# Reading side-chain changes in a minibinder for a DUF4145 protein

The target is a DUF4145 domain-containing protein from Aquamicrobium aerolatum.

Target sequence: MPVGRTPGSPSRASAEPEVDAAAISQCIRCYKPSMIVFSTRPDHLDSIIECLDQTTPLKGGASLVTVLGMYPPQPEADDDPHWPAEIRRQFRDAQTMLMSNMSPSIIIGVCRTVLDVVMRKLGASEGTLHQRINLLQARAVITTPIADWAHKLRLDGNEAVHEGTGERDNAAEFVEFLRTLMDVTFSLPAKIAKQQGRST

Starting binder: MIILIPGNPNESKEFLEFLKEMLKYLGITEVEYEVIDEDDEFEEDEDYIYYVYDDGESDYVYTIYEKLEGNRLEIVLVRRKR

Computed backbone of the complex, before any changes:
């Protein structure tokens, strides 16, 4: 069993009521990393270090800490019942994959699928995705900036699927774009209708 | 902040990459990681914090020194034979 020692440091000359720490572990089965960020009293650190385990950090010391965060984030991924039902799971999955540092090309590919369904639900169900985005822009259903981003995702999503390319920053931007798009086109209209007291 | 690293800290390139990946969540984008023997000279200063880790199974006990300056974390593991 691991046996830790009391941390000693010249920088701790004055007593602090709490210290911040992060315990980093790796799953023994899938090798995925995780991290728990917490605060604790300095006099609890020895007990926490004794409880360090590669697979279950803080196993014996969980009552001694205040958890400040867990990483990758434990998602309550954004979700809204006003969003198209057939893509809500896929969009939650894209957000979870981004938070878990999965391959960006997979995330971008899923984002393109979500975009395709959104364009269809907005009234453009015929033709190529390119043509459908242009139609919705021409009808002022979506703005020019939204259409520009939709085309960027269309192109990058096609490349990601066939070439296996993509970067995490781009994946994150597409996830955020899709959330914004669905909020503006589905969630906000529903909220406005509710505020106006419509029963029909 | 103290970074607790359970397991065998003398690990592969894969361990270092996984460590860097997690530390990015804390805004730490530059990581220096070094394992040295007790007999090697290490110039400790007042900005280091440290803890001792002993897994009870390996031949070594580790003193882990850490210095965090902005986005840069320096980790030095000094190993001593049991």
């Amino acid at each position: 069993m691991p046996v830790g020692r009391t941390p000693g440091s010249p920088s701790r000359a004055s007593a602090e009521p709490e210290v911040d720490a992060a315990a980093i572990s790796q799953c023994i089965r899938c090798y995925k990393p995780s991290m728990i960020v917490f605060s604790t009293r300095p006099d609890h650190l020895d007990s926490i270090i004794e409880c360090l385990d590669q697979t279950t950090p803080l196993k014996g010391g969980a009552s001694l800490v205040t958890v400040l965060g867990m990483y990758p984030p434990q998602p309550e991924a954004d979700d809204d019942p006003h969003w198209p039902a057939e893509i809500r799971r896929q969009f939650r999955d894209a957000q979870t994959m981004l938070m878990s540092n999965m391959s960006p090309s997979i995330i971008i590919g899923v984002c393109r699928t979500v975009l395709d369904v959104v364009m269809r639900k907005l009234g453009a169900s015929e033709g190529t995705l390119h043509q459908r985005i242009n139609l919705l822009q021409a009808r002022a259903v979506i703005t020019t900036p939204i259409a520009d981003w939709a085309h960027k995702l269309r192109l990058d999503g096609n490349e990601a699927v066939h070439e296996g390319t993509g970067e995490r920053d781009n994946a994150a931007e597409f996830v955020e774009f899709l959330r914004t798009l669905m909020d503006v086109t589905f969630s906000l209209p529903a909220k406005i209708a509710k505020q106006q007291g419509r029963s029909t | 902040m103290i970074i607790l690293i359970p397991g065998n800290p003398n690990e592969s390139k894969e361990f270092l990459e996984f460590l860097k990946e997690m530390l990015k969540y804390l805004g730490i984008t530059e990581v220096e990681y070094e394992v040295i023997d007790e007999d090697d000279e290490f110039e400790e200063d007042e900005d280091y914090i440290y803890y001792v880790y002993d897994d009870g199974e390996s031949d070594y006990v580790y003193t882990i020194y850490e210095k965090l300056e902005g986005n840069r974390l320096e980790i030095v593991l000094v190993r001593r034979k049991r």

Every structure and binding change described here is a computational prediction, with nothing measured in the lab.

## 1. P6D and M22P

Changing the binder's P6 to aspartate and M22 to proline is predicted to be harmless. In the loop, D6 gives up contact with target Q54 but gains a backbone hydrogen bond to target I24. In the first helix, P22 still touches target I24, P33 and M35, trading S34 and P72 for Y71. Gains and losses may cancel, and the starting design remains the baseline.

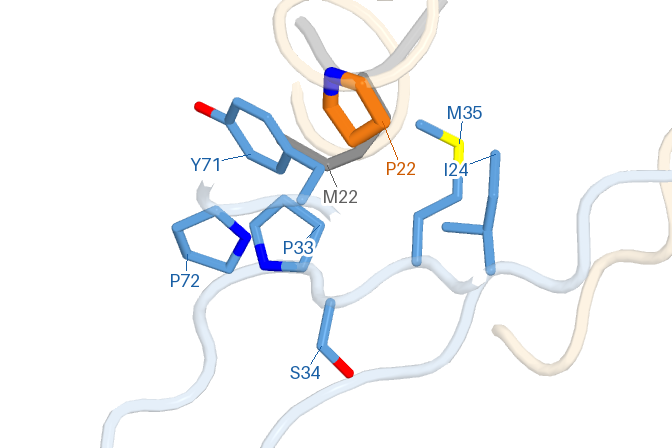
M22P beside target I24, P33, S34, M35, Y71 and P72, with the old side chain gray, the new one orange and target residues blue. In every panel, a dashed line is a polar contact in that particular model; the text follows the consensus of the predictions, so the two can differ.

## 2. L4K and Y25D

This mutant is predicted to destabilize the complex severely, and no reliable binding mode emerges. Binder L4, on the first strand, lies against target A23, I49 and L52, while helical Y25 rests on target Y71, P72 and P73. Both changes bring charge to largely nonpolar surfaces, so either could be responsible.

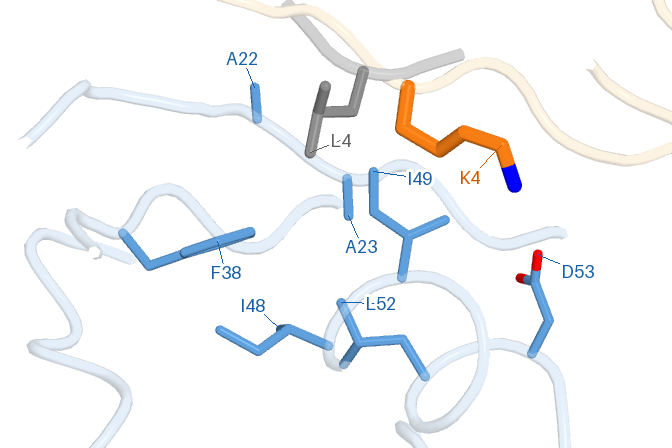
L4K with target A22, A23, F38, I48, I49, L52 and D53.

## 3. Y25F and D55S

Together, Y25F and D55S are predicted to be harmless. Binder F25 meets target Y71, P72 and P73 just as tyrosine did, suggesting that the hydroxyl is dispensable. Binder loop position 55 has no lasting target contact with either residue. Neither change is kept.

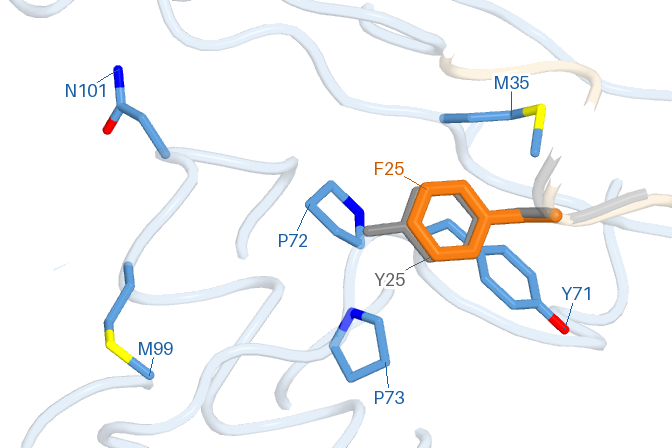
Y25F among target M35, Y71, P72, P73, M99 and N101.

## 4. M1E, M22R and D54E

The prediction for M1E, M22R and D54E is very harmful, with no dependable pose. Binder M1 had touched target D20 and A21, so glutamate might be repelled by that aspartate. M22R brings charge to the mostly nonpolar patch of target I24, P33, S34, M35 and P72. Binder D54 had no regular contact, making the other changes likelier causes.

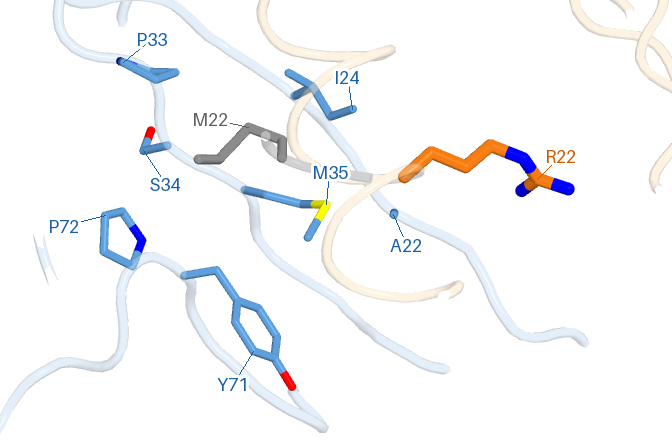
M22R, laid onto the baseline pose, with target A22, I24, P33, S34, M35, Y71 and P72.

## 5. I2P and L4V

Pairing I2P with L4V is predicted to destabilize the complex greatly, leaving its arrangement uncertain. The binder's first strand pairs with a target strand: I2 makes backbone hydrogen bonds to target D20 and A22, and L4 to target A22 and I24. Proline lacks the amide hydrogen for such pairing, and the shorter valine may not reach target I49 and L52.

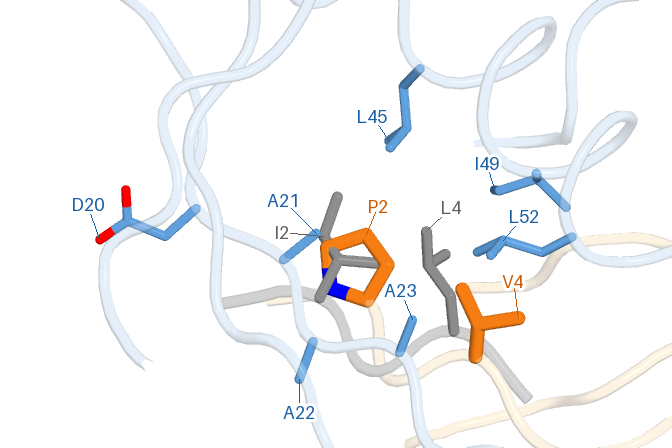
L4V and I2P near target D20, A21, A22, A23, L45, I49 and L52.

## 6. I2P and L26Q

With I2P and L26Q, the mutant is predicted to be very harmful and has no trustworthy pose. Proline again threatens the strand pairing, while glutamine puts a polar group where binder L26 touched target M35 from the helix. The repeat casts suspicion on I2P, although it is never tested alone.

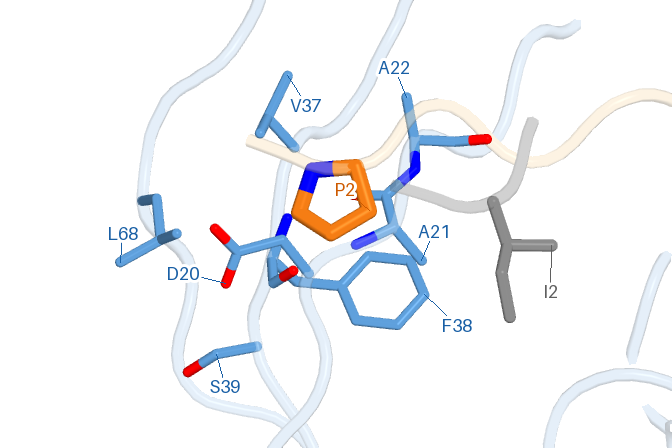
I2P, laid onto the baseline pose, with target D20, A21, A22, V37, F38, S39 and L68.

## 7. F18W and M22N

These two helix changes are predicted to be harmful. The pose shifts, and binder W18 leaves target Q26 to cover target I24, P33, S34, M35 and P72, the patch that binder M22 held. The small, polar N22 only grazes the target, and binder Y25 loses target P72. Tryptophan apparently cannot make up for the original arrangement.

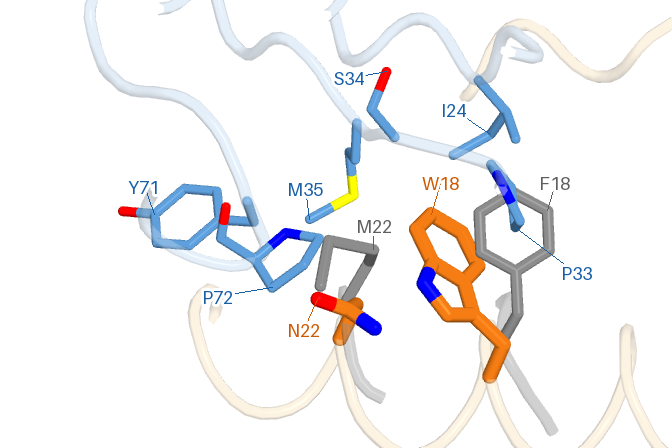
F18W and M22N, with the old binder laid onto the new pose, beside target I24, P33, S34, M35, Y71 and P72.

## 8. L4K, F18L and M22K

A large destabilization is predicted for L4K, F18L and M22K, with no convincing placement of the binder. Lysines replace both binder L4, which faced target I49 and L52, and binder M22, which faced target I24 and M35. The cost of burying charge probably outweighs the milder F18L change beside target Q26 and P33.

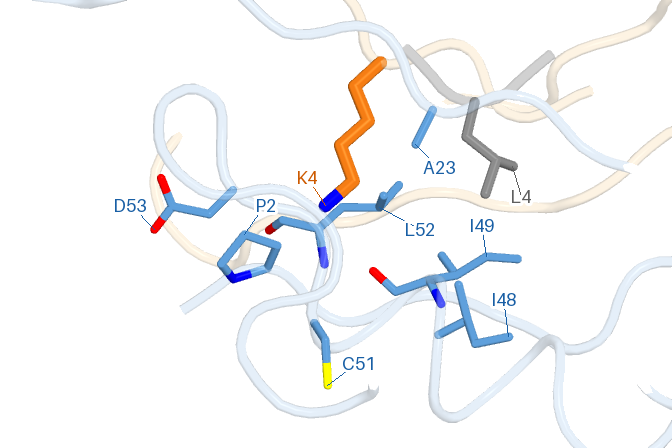
L4K, laid onto the baseline pose, with target P2, A23, I48, I49, C51, L52 and D53.

## 9. L4F, F18I and Y50F

The combination of L4F, F18I and Y50F is predicted to stabilize the complex. Binder F4 keeps leucine's backbone bonds and contacts and also reaches target A21 and F38, suggesting that the ring fills this nonpolar pocket better. Binder I18 still touches target Q26 and P33. On the third strand, binder F50 gains target T6 and P7, though its neighbor Y51 loses target I49. Any of the changes may contribute, and all enter the baseline.

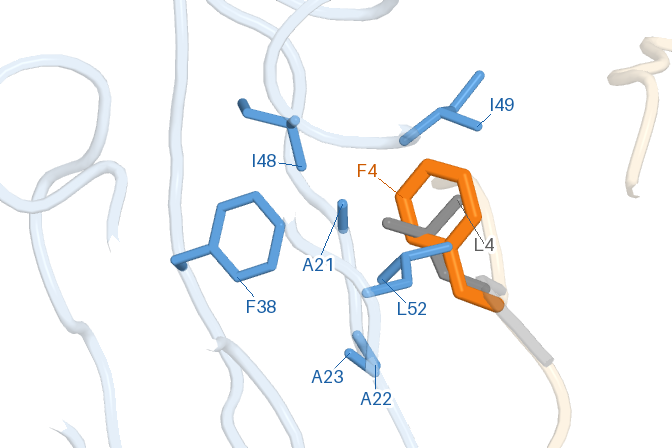
L4F with target A21, A22, A23, F38, I48, I49 and L52.

## 10. F4L, P6I and E46D

Restoring leucine with F4L, alongside P6I and E46D, is predicted to be harmful. Binder position 4 loses target A21, F38 and L52. Binder I6 adds a backbone bond to target I24 and touches target S25 and L52, while loop position 46 stays out of contact. This supports a role for the phenylalanine without isolating it, and F4 stays.

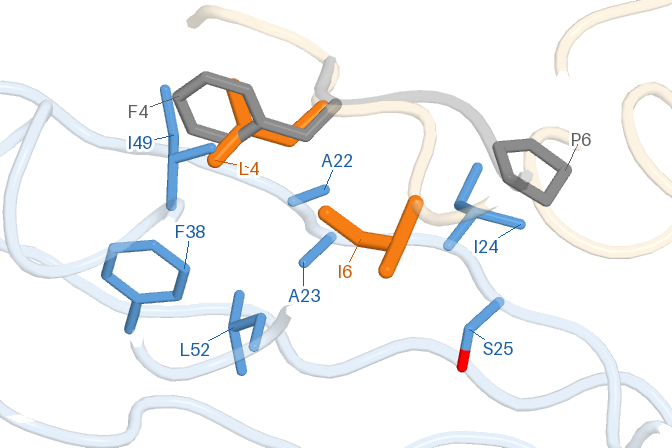
F4L and P6I near target A22, A23, I24, S25, F38, I49 and L52.

## 11. E21D and E44N

E21D with E44N is predicted to be harmless. In the binder's helix, E21 only brushed target P33, and the shorter aspartate has no lasting contact. Binder loop position 44 has none before or after. Little seems to be at stake, and the baseline is unchanged.

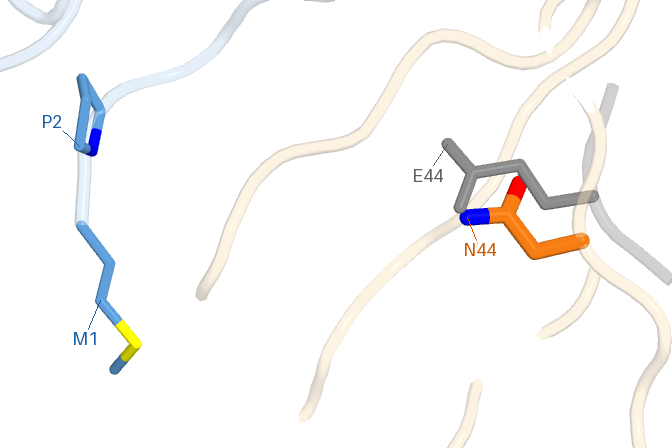
E44N with target M1 and P2.

## 12. N8K and E44D

The loop changes N8K and E44D are predicted to destabilize the complex. Binder N8 only skimmed target Q54, and neither new residue holds a contact. Yet the pose shifts, with binder F4 losing target F38 and L52 and binder I2 losing target L45. Those losses may explain the outcome, but the contacts do not show what causes the shift.

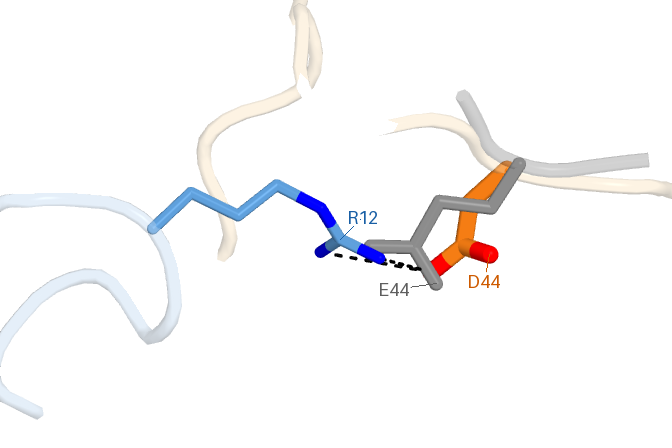
E44D, with the old binder laid onto the new pose, near target R12.

## 13. I5L and E66Q

I5L and E66Q are predicted to be helpful. Binder L5, just past the first strand, lightly touches target L52 as well as the I24 that isoleucine grazed. Binder position 66, on the fourth strand, makes no steady contact either way. The benefit may be indirect, since binder F4 gains target L45 and binder P6 gains target S25 and Q54. Both changes are carried forward.

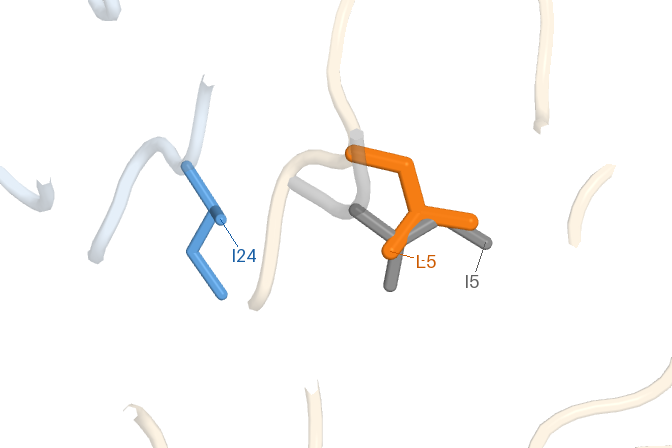
I5L beside target I24.

## 14. G7P and L77V

This mutant, carrying G7P and L77V, is predicted to stabilize the complex. Binder G7 made a backbone hydrogen bond to target D53, whereas P7 lies against target L52, D53 and Q54. Proline may compensate for the lost bond by adding surface and stiffening the loop. Binder L23 also gains target I24, while binder P6 loses target Q54. L77V, on the fifth strand, has no direct contact, but an indirect role remains possible. Both join the baseline.

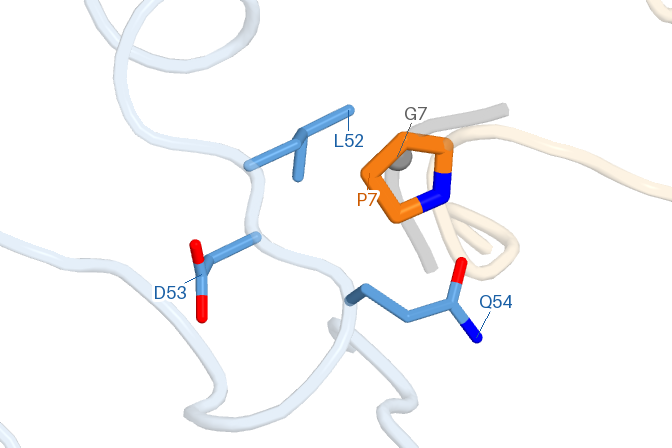
G7P against target L52, D53 and Q54.

## 15. P7H, N8Q and F50E

Combining P7H, N8Q and F50E is predicted to be very harmful. The binder adopts a different pose, in which none of the new residues holds a target contact. Binder position 7 loses target L52, D53 and Q54, and position 50 loses target G4. Position 8 had nothing to lose, so replacing the nonpolar proline or phenylalanine is the likelier cause.

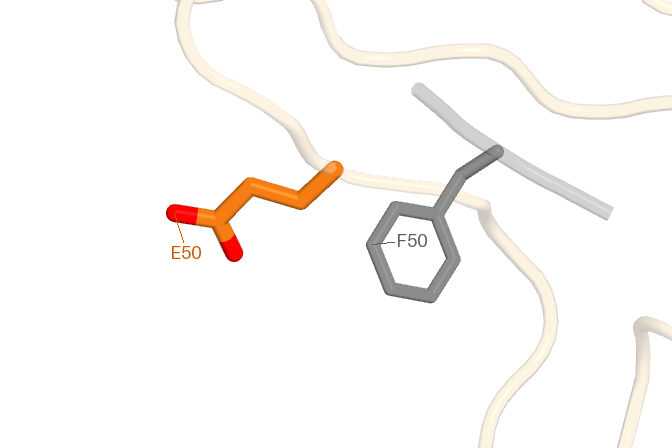
F50E, with the old binder laid onto the new pose and no target residue close enough to draw.

## 16. L5F and L26M

Although both preserve nonpolar character, L5F and L26M are predicted to destabilize the complex strongly. Binder F5 only grazes target I24, while M26 reaches beyond target M35 to A22 and V37. Binder E44, D45 and Y48 also pick up target T6. However, binder F4 loses target A22 and I48, and binder P6 loses target I24. The new shapes may unseat the first strand, though the contacts do not fully explain so large a drop.

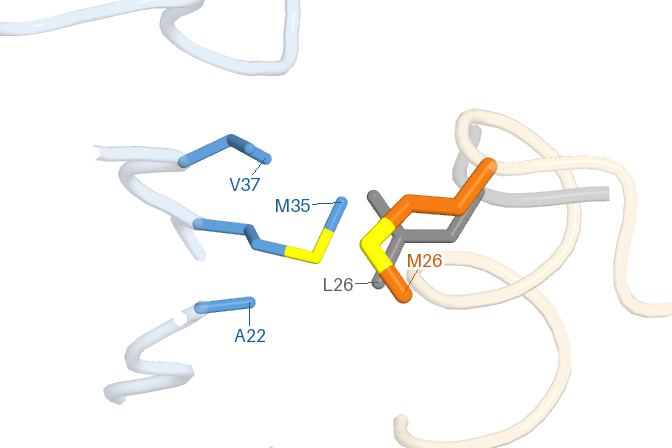
L26M with target A22, M35 and V37.

## 17. P6A and E21S

For P6A with E21S, the predicted effect is very harmful. Binder A6 gains a backbone bond to target I24 and touches target L52, but gives up proline's packing against target I24 and S25. Binder P7 loses target L52 and D53, and binder F4 loses target A22. Binder S21 brushes target P33 much as glutamate did. P6D was tolerated in an earlier background, so this loop may depend more on P6 once P7 is present.

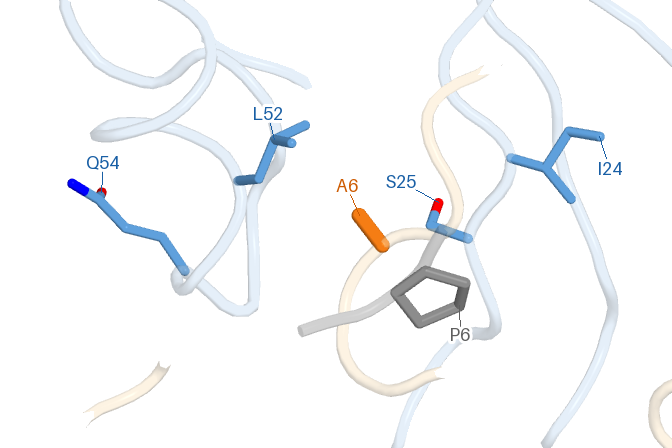
P6A near target I24, S25, L52 and Q54.

## The resulting design

The best design is mutant 14, which carries L4F, I5L, G7P, F18I, Y50F, E66Q and L77V. It is predicted to form a far more stable complex than the starting binder, with a confidently modelled interface.

Final binder: MIIFLPPNPNESKEFLEILKEMLKYLGITEVEYEVIDEDDEFEEDEDYIFYVYDDGESDYVYTIYQKLEGNRLEIVVVRRKR

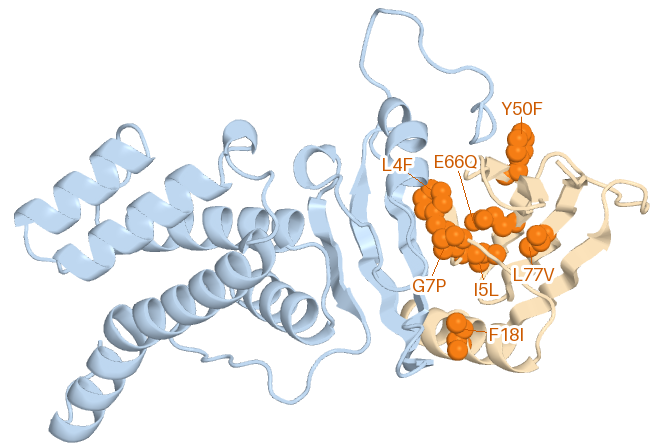
The whole final complex, with the target pale blue, the binder pale orange and side chains that differ from the start as orange spheres.

## What this target wants

The predictions favor a binder strand whose positions 2 and 4 pair through the backbone with target D20, A22 and I24. Position 4 does best with a large nonpolar side chain, phenylalanine here, reaching target F38, L45, I48, I49 and L52. Binder Y51 and Y53 border the same surface. In the following loop, the favored residues are leucine at 5 and prolines at 6 and 7, with the prolines covering target I24, S25 and L52 to Q54. An extra backbone bond from position 6 never comes with a predicted gain.

On the binder's helix, the predictions favor nonpolar side chains: isoleucine or phenylalanine at 18 against target Q26 and P33, methionine at 22 over target I24, P33 and M35, and leucine at 26 against target M35. Position 25 accepts either tyrosine or phenylalanine against target Y71, P72 and P73.

Because the changes came in groups, individual warnings are inferences. The predictions argue against proline at binder position 2, charge at 1, 4, 22, 25 or 50, and disturbing the paired prolines. They also call for care with mild changes near the interface's edge, which can accompany lost contacts around F4.